Student: The target is the Imm42 family immunity protein from Eikenella corrodens.

Target sequence: MIFGDPYKFAIQFDFVNDWIGLDGEGIFSLIVNGNYHPDYLPNQSITILDCFDSLNYKIYNLENKRNNDELFNLNKDLSFKKMNLLLENLHVIDEVTKFFEESVLDIPEIMTNKNYIWILYSMNSEKIIFRNSKGMVEELIFNRGYCYSVIYSALKWAKKYYSSSGMFDNIV

Starting binder: GKKETQEALYSTIFKIQVYVIDLKDISEEARKKAKKIHRKGRRAISKNAPEEELKELLEEAKKIKDKLLKALIKQKAEEAAQ

Co-folded model of the target and the binder:
């Protein structure tokens, strides 16, 4: 099942085991310009409910995310390098922690390495910066709200699917 | 207030996962504790649980975070000596 455009930003998941009324086990990925995140074939399933639970917090962070014109307007390689250098201080500075949480599309369930998917806002635009499968830094620019709308659509589906749980009441 | 407690809990859980990624030799016990507090914390936030429940989870999460951080600092010191 896919939400969004896989050549821009998309969310893909599939249930692998037969689960009726359970949390669900399966495959969960973010897709950026045809690059899967994570990019491995899992020999371990992921709890799909956990992924949607994490996406629900992500929607909150994106709703409140502020502009960062400085990083947005930098060259993609410089911006990516600068953001990764800030990450090295994650455990020391609360402002760096908040910046990281607001600027990353990743959820903890699929984070397997340091190849984070960064998002930045400027005026009516949003930018994704990421490392592709060849190890090169790429950037994509969308109208502001695209990634939010993709995540929100996935959460609307999850609200319906998990309706008996009472989760996702914040999703209309 | 309650909103600040929710944000602190999420941030602590997210740090836990970053530290789990960065550690080369994490025990299965530590990995299971990290997964468990992640699931509990995320559900409590989504359900808009009472602040008292969120504070208890936050304290548990901070203990797990601090143990992982201590191990990560030791690992980084050993790598720098290489």
């Amino acid at each position: 099942m896919i939400f969004g455009d896989p050549y821009k930003f998309a969310i893909q998941f599939d249930f692998v085991n037969d689960w009726i009324g359970l949390d669900g086990e399966g495959i969960f990925s973010l897709i950026v310009n045809g690059n899967y995140h994570p990019d491995y074939l899992p020999n371990q399933s992921i709890t799909i409910l956990d992924c949607f639970d994490s996406l629900n917090y992500k929607i909150y962070n994106l709703e409140n995310k502020r502009n960062n014109d400085e990083l947005f307007n930098l060259n993609k390689d410089l911006s990516f390098k600068k953001m990764n250098l800030l990450l090295e201080n994650l455990h020391v500075i609360d402002e760096v922690t908040k910046f990281f949480e607001e600027s990353v599309l990743d959820i903890p369930e699929i984070m397997t390495n340091k190849n984070y998917i960064w998002i930045l806002y400027s005026m009516n635009s949003e930018k994704i910066i990421f490392r592709n499968s060849k190890g090169m830094v790429e950037e994509l620019i969308f109208n502001r709200g695209y990634c939010y709308s993709v995540i929100y659509s996935a959460l609307k589906w999850a609200k319906k699917y998990y309706s008996s749980s009472g989760m996702f009441d914040n999703i209309v | 207030g309650k909103k600040e407690t929710q944000e602190a809990l999420y941030s602590t859980i997210f740090k836990i996962q970053v530290y789990v990624i960065d550690l080369k030799d994490i025990s299965e016990e530590a990995r299971k504790k990290a997964k468990k507090i992640h699931r509990k914390g995320r559900r409590a936030i989504s359900k808009n649980a009472p602040e008292e429940e969120l504070k208890e989870l936050l304290e548990e999460a901070k203990k797990i975070k601090d143990k992982l951080l201590k191990a990560l600092i030791k690992q980084k010191a050993e790598e720098a000596a290489q």

Tutor: Every structure and binding outcome here is a computed prediction, not a measurement.

Student: Is F14Y expected to enhance or reduce affinity?

Tutor: Neither is expected, so the starting design remains the current lead. In binder helix 1, Phe14 rests against target Phe100. Tyrosine keeps that contact and also reaches target Glu101, Pro108 and Met111, suggesting that the site accepts either aromatic ring.

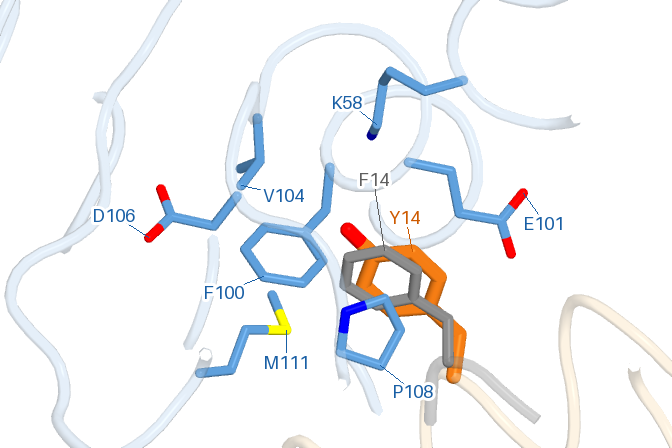
F14Y, with the old side chain in gray, the new in orange, and target residues including Phe100, Glu101 and Pro108 in blue. Only one of the repeated predictions is pictured each time, with dashes for its possible hydrogen bonds; the text follows the consensus of the predictions, so the two can differ.

Student: Is S11Q favourable or unfavourable for binding?

Tutor: It looks neutral in the prediction, so serine stays. Ser11, in binder helix 1, hydrogen-bonds to target Glu101. The longer glutamine instead lies against target Thr97 and Glu101, apparently an even trade.

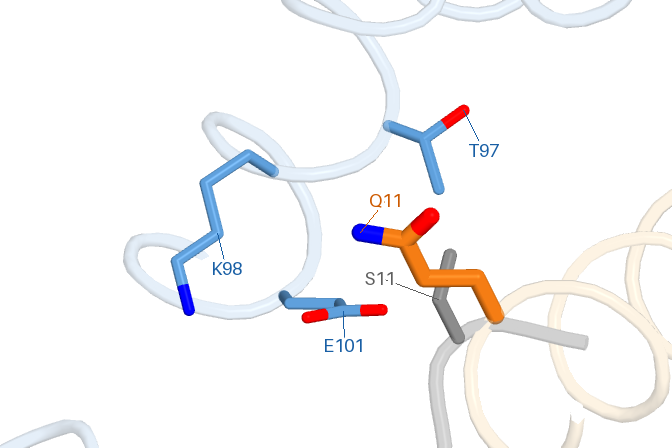
S11Q beside target Thr97, Lys98 and Glu101.

Student: What would you expect I21K to do to binding strength?

Tutor: Probably strengthen it, and this mutant becomes the current lead. Ile21, in binder helix 1, touches target Met111 and Asn113. Lysine forms a salt bridge with target Asp106, hydrogen-bonds to the Met111 backbone and meets Thr112 and Tyr116. Its long, positively charged side chain plausibly suits a loop offering both an acid and a backbone oxygen.

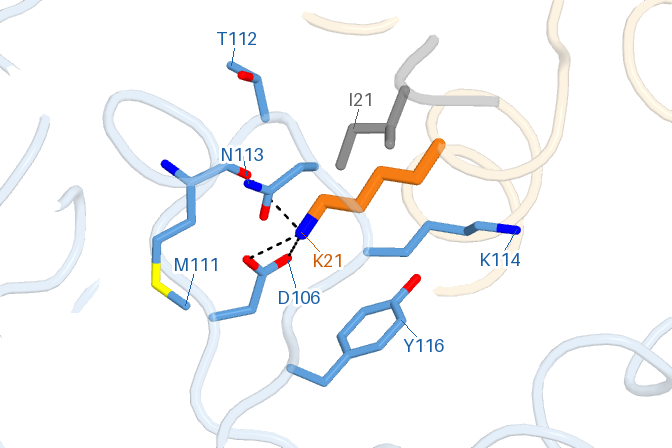
I21K among target Asp106, Met111, Thr112, Asn113 and Tyr116.

Student: Would I13T be worth keeping for binding?

Tutor: Yes, predicted binding improves greatly, and it joins I21K in the current lead. Ile13, in binder helix 1, leans on target Tyr57, whereas threonine has no steady target contact. In helix 2, binder Arg43 gains contact with target Leu49, and binder Ser46 settles against target Phe168 with a hydrogen bond between their backbones, although binder Arg42 loses polar contacts. The smaller residue may let the binder sit differently, so the benefit seems indirect.

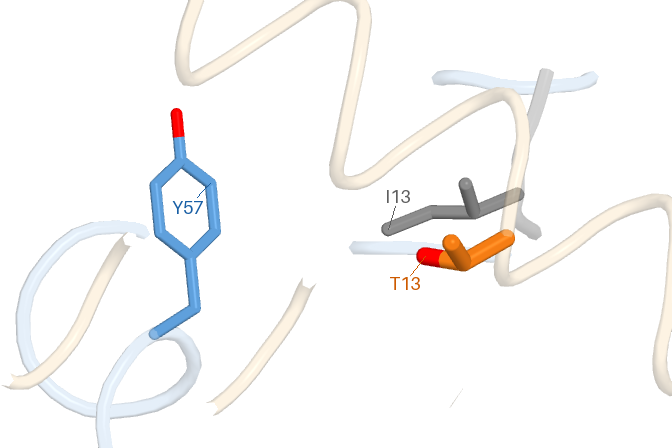
I13T beside target Tyr57.

Student: Should D22Q raise or lower affinity?

Tutor: It is expected to do neither, and is left out. Asp22, in binder helix 1, pairs with target Lys114, while glutamine touches target Glu88 instead. Binder Lys21 also loses its salt bridge to target Asp106, so neither charge pair seems essential.

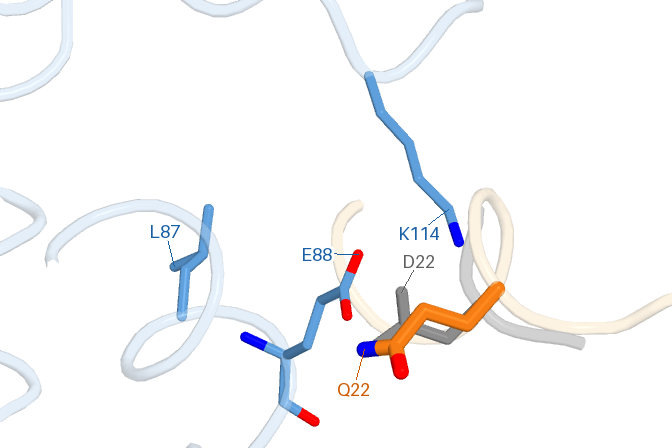
D22Q near target Leu87, Glu88 and Lys114.

Student: Are E7Q, K15M, K47E and L69I together favourable or unfavourable?

Tutor: Strongly unfavourable in the prediction, so none is kept. In the current lead, binder Lys15 forms a salt bridge with target Asp94, which methionine cannot make. Binder Glu7 grazes target Tyr57 and Tyr60, while binder Lys47 and Leu69 touch target Met167 and His91, respectively. The mutant cannot be placed reliably on the target, and no single mutation can be blamed.

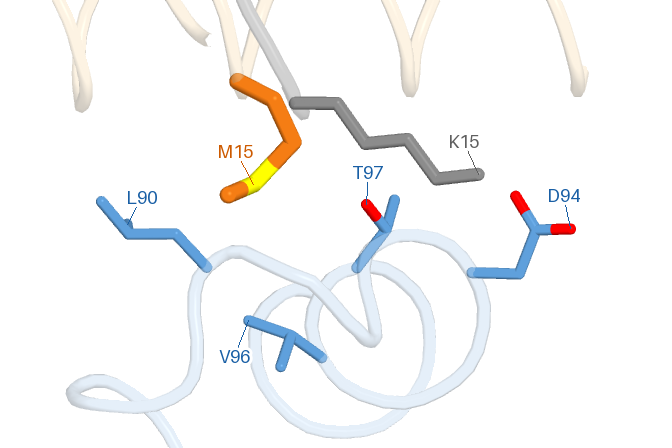
K15M near target Leu90, Asp94 and Thr97.

Student: What, if anything, would Y10D do to binding?

Tutor: Probably weaken it severely, so tyrosine stays. Tyr10, in binder helix 1, lies against target Tyr57 and Glu101, and the mutant has no dependable bound arrangement. Aspartate removes the broad ring and would put negative charge near that glutamate, either of which could hurt.

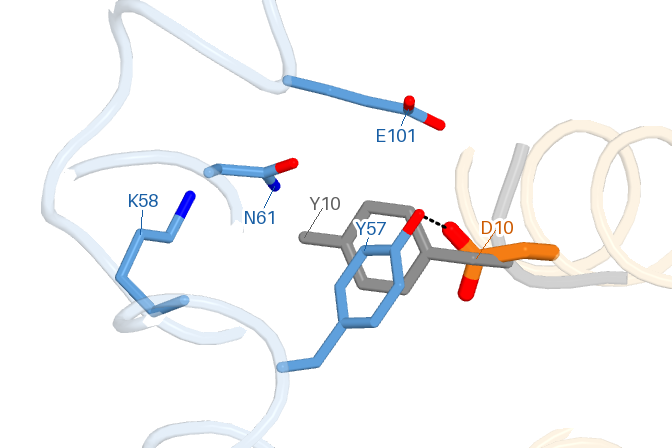
Y10D with target Tyr57, Lys58, Asn61 and Glu101.

Student: Is V18L worth adopting?

Tutor: Not especially; predicted binding barely changes, and valine stays. Val18, in binder helix 1, meets target Leu87 and Leu90. Leucine keeps both and adds target Tyr116, but binder Phe14 loses touch with those same leucines, perhaps cancelling the gain.

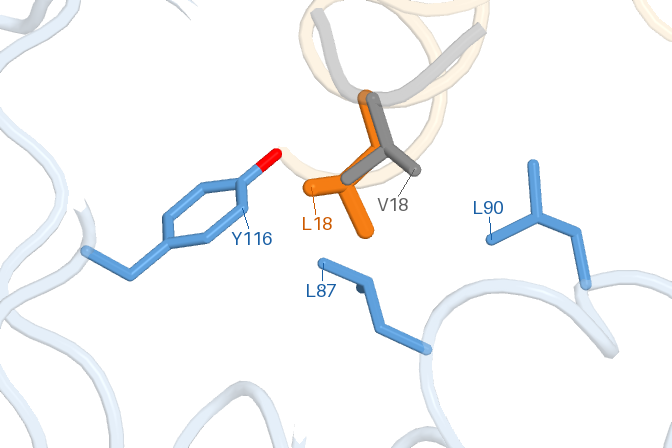
V18L beside target Leu87, Leu90 and Tyr116.

Student: Do you expect I73L to enhance affinity or reduce it?

Tutor: Neither is predicted, so the current lead stands. Ile73, in binder helix 3, only brushes target His91. Leucine makes fuller contact there, but this exchange of similar hydrophobic side chains apparently adds little.

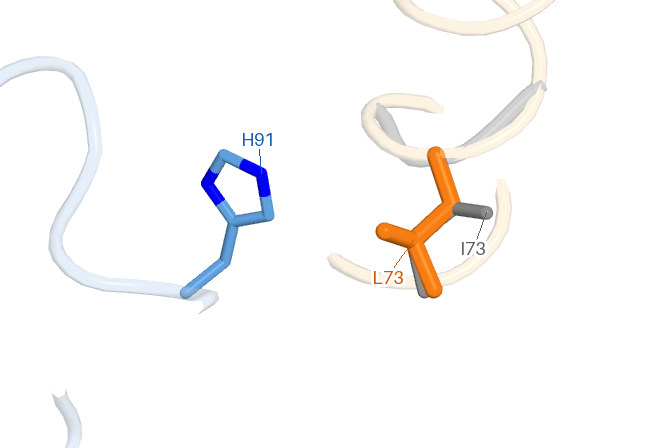
I73L beside target His91.

Student: Is combining K15R, R39P, R43F and S46K favourable or unfavourable?

Tutor: Highly unfavourable as modelled, and the set is dropped. In binder helix 2, Arg39 and Arg43 form salt bridges with target Asp23 and Asp50, and Arg43 and Ser46 both engage target Asp53. Binder Lys15 pairs with target Asp94. No convincing complex emerges for the mutant. Removing arginines from an acidic patch could hurt, as could proline in a helix, but their effects cannot be separated here.

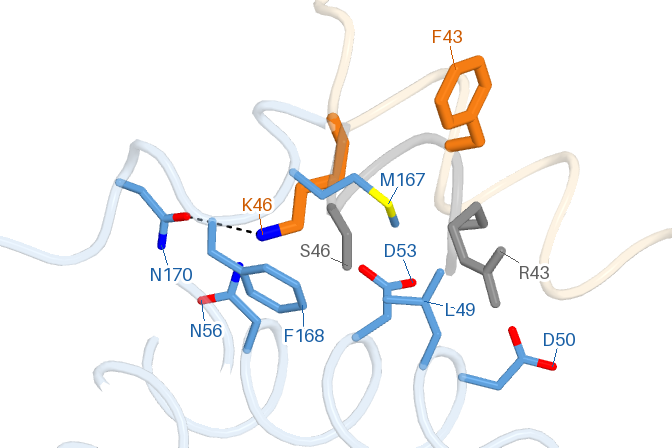
S46K and R43F near target Leu49, Asp50, Asp53 and Phe168.

Student: How would you expect E7K to affect binding strength?

Tutor: Probably not at all, so the current lead is unchanged. Glu7, in binder helix 1, skims target Tyr57 and Tyr60. Lysine rests on Tyr60 and hydrogen-bonds to it, but such a bond may gain little over one with water.

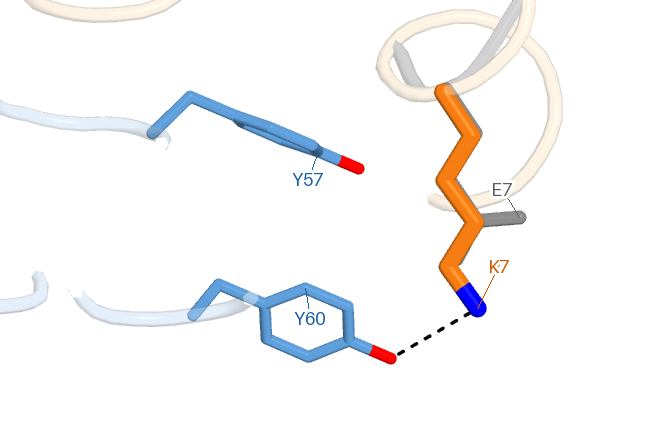
E7K near target Tyr57 and Tyr60.

Student: Would E7Y, K15F, R39S and R42Y be worth keeping together?

Tutor: No, predicted binding declines sharply. Binder Glu7 hardly contacts the target, but binder Lys15, Arg39 and Arg42 all meet target aspartates: Asp94 for the first, Asp23 and Asp50 for the second, and Asp53 for the third. Losing those positive charges is a plausible cause, though the mutant's placement is too uncertain to show it.

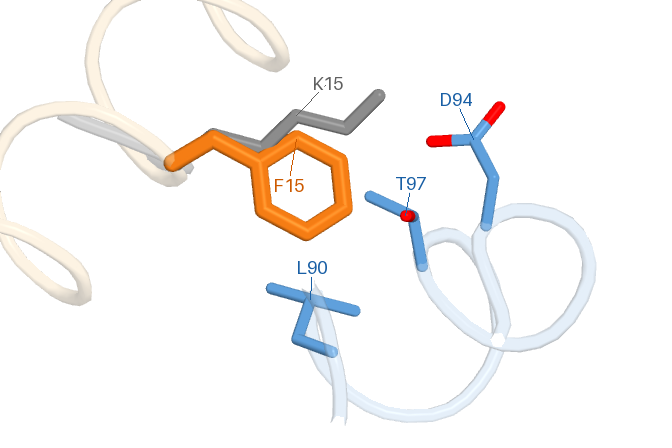
K15F, laid onto the earlier design's pose, near target Leu90, Asp94 and Thr97.

Student: Are T5V, E7K, K21I and E59K together expected to enhance or reduce affinity?

Tutor: They are expected to enhance it, and all four enter the current lead. Binder positions 5 and 59 make no steady target contact before or after, and Lys7 sits near the like-charged target Lys98. The restored Ile21 gives up the salt bridge to target Asp106 and lies against Met111, Thr112 and Lys114. Meanwhile, binder Tyr10 gains hydrogen bonds to target Lys58 and Asp106, and binder Phe14 also reaches Asp106. Those contacts may explain the gain, but no one mutation earns the credit.

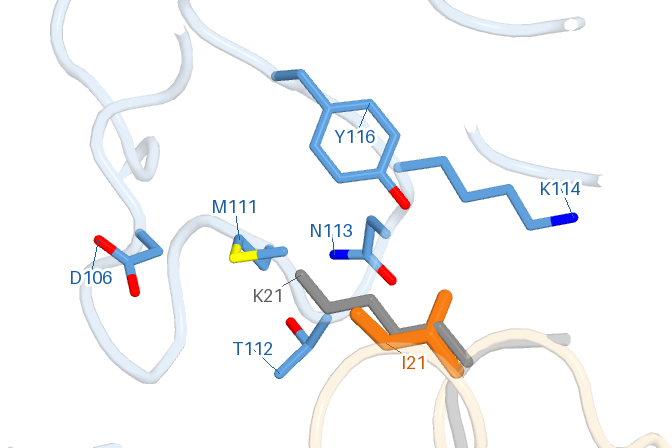
K21I among target Asp106, Met111, Thr112 and Lys114.

Student: Does R43V favour or disfavour binding?

Tutor: It is predicted to disfavour it heavily, so arginine stays. Arg43, in binder helix 2, forms salt bridges with target Asp23, Asp50 and Asp53 and touches Leu49 and Met167. The mutant has no trustworthy docking position, probably because valine lacks both the charge and the reach for this acidic cluster.

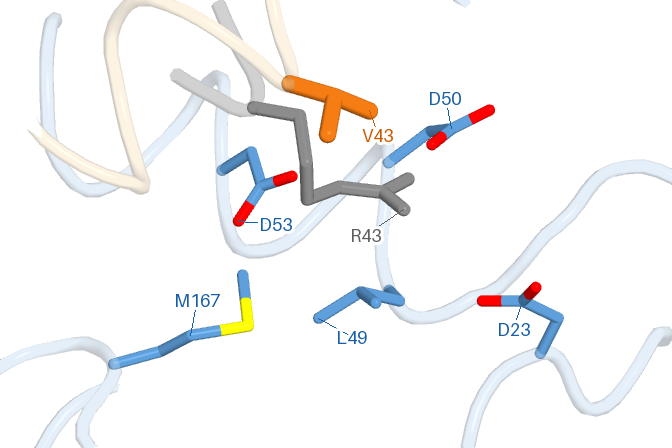
R43V with target Asp23, Leu49, Asp50, Asp53 and Met167.

Student: What would K7E, Y10W, F14I and R43F jointly do to binding?

Tutor: Probably weaken it greatly, so none is carried forward. K7E removes a like-charge pairing with target Lys98, but the others replace binder Tyr10 against target Tyr57, binder Phe14 against target Phe100, and binder Arg43 in the acidic cluster. The new contacts cannot be modelled reliably. Given R43V, losing the arginine might suffice, though the other changes may contribute.

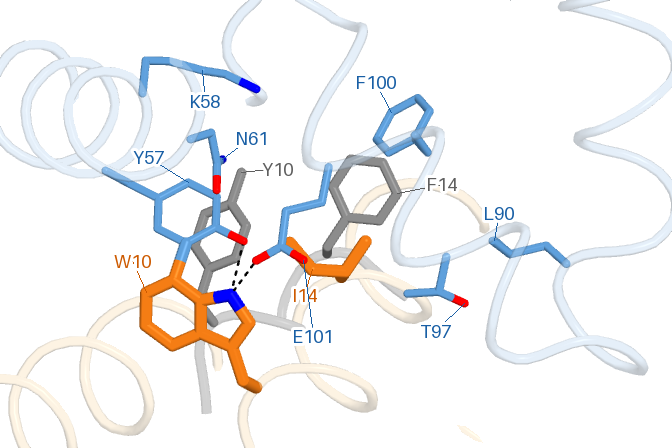
F14I and Y10W near target Tyr57, Leu90, Phe100 and Glu101.

Student: If S46D were adopted, would it be worth keeping?

Tutor: No, computed binding falls steeply. Ser46, in binder helix 2, hydrogen-bonds to target Asp53 and sits against target Phe168, backbone bonded to backbone. The mutant yields no reliable complex. Aspartate would replace a small hydrogen-bond donor with a negative charge that likely repels Asp53.

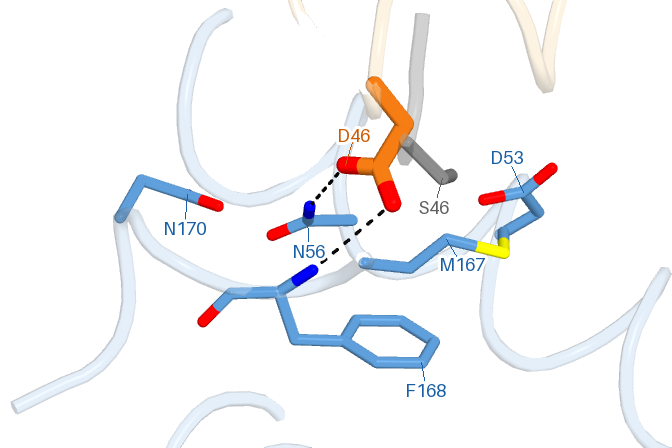
S46D beside target Asp53, Met167 and Phe168.

Student: Is F14L expected to increase or decrease affinity?

Tutor: A large decrease is expected, so phenylalanine stays. Binder Phe14 now nestles among target Leu90, Phe100, Glu101, Val104 and Asp106, while leucine retains only Phe100 and Glu101. Binder Tyr10 also loses its hydrogen bond, and binder Arg42 its salt bridge, to target Asp106. Since tyrosine is tolerated in the starting design, the site seems to need an aromatic ring, beyond hydrophobicity alone.

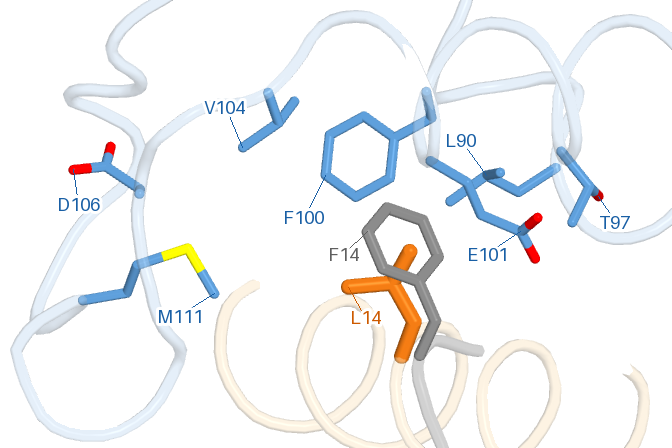
F14L among target Leu90, Phe100, Glu101, Val104 and Asp106.

Student: Which design is best overall?

Tutor: The current lead, which carries T5V, E7K, I13T and E59K, with position 21 back to isoleucine. It is predicted to bind far better than the start, and its interface is modelled with confidence.

Final binder: GKKEVQKALYSTTFKIQVYVIDLKDISEEARKKAKKIHRKGRRAISKNAPEEELKELLKEAKKIKDKLLKALIKQKAEEAAQ

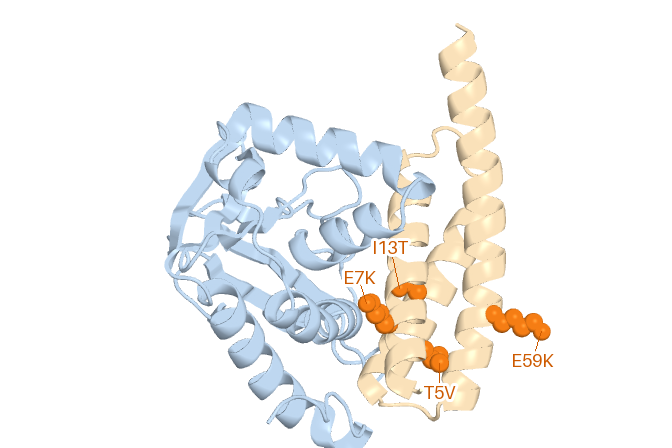
The final complex, with the target pale blue, the binder pale orange and side chains that differ from the start as orange spheres.

Student: What does this target want from a binder?

Tutor: On binder helix 1, the predictions favour tyrosine at 10 against target Tyr57 and Glu101, and an aromatic ring at 14 against target Phe100. They prefer threonine to isoleucine at 13, and accept valine or leucine at 18 beside the target's leucines. On helix 2, they favour a long, positive arginine at 43 for target Asp23, Asp50 and Asp53, and a small hydrogen-bonding serine at 46.

Binder Lys15, Arg39 and Arg42 also meet target acids and look worth preserving, though they change only in combined mutants. Binder positions 7, 11, 22 and 73 tolerate the single substitutions tried. The predictions argue against aspartate at binder position 10 or 46, an aliphatic side chain at 14, and removing the positive charge at 43.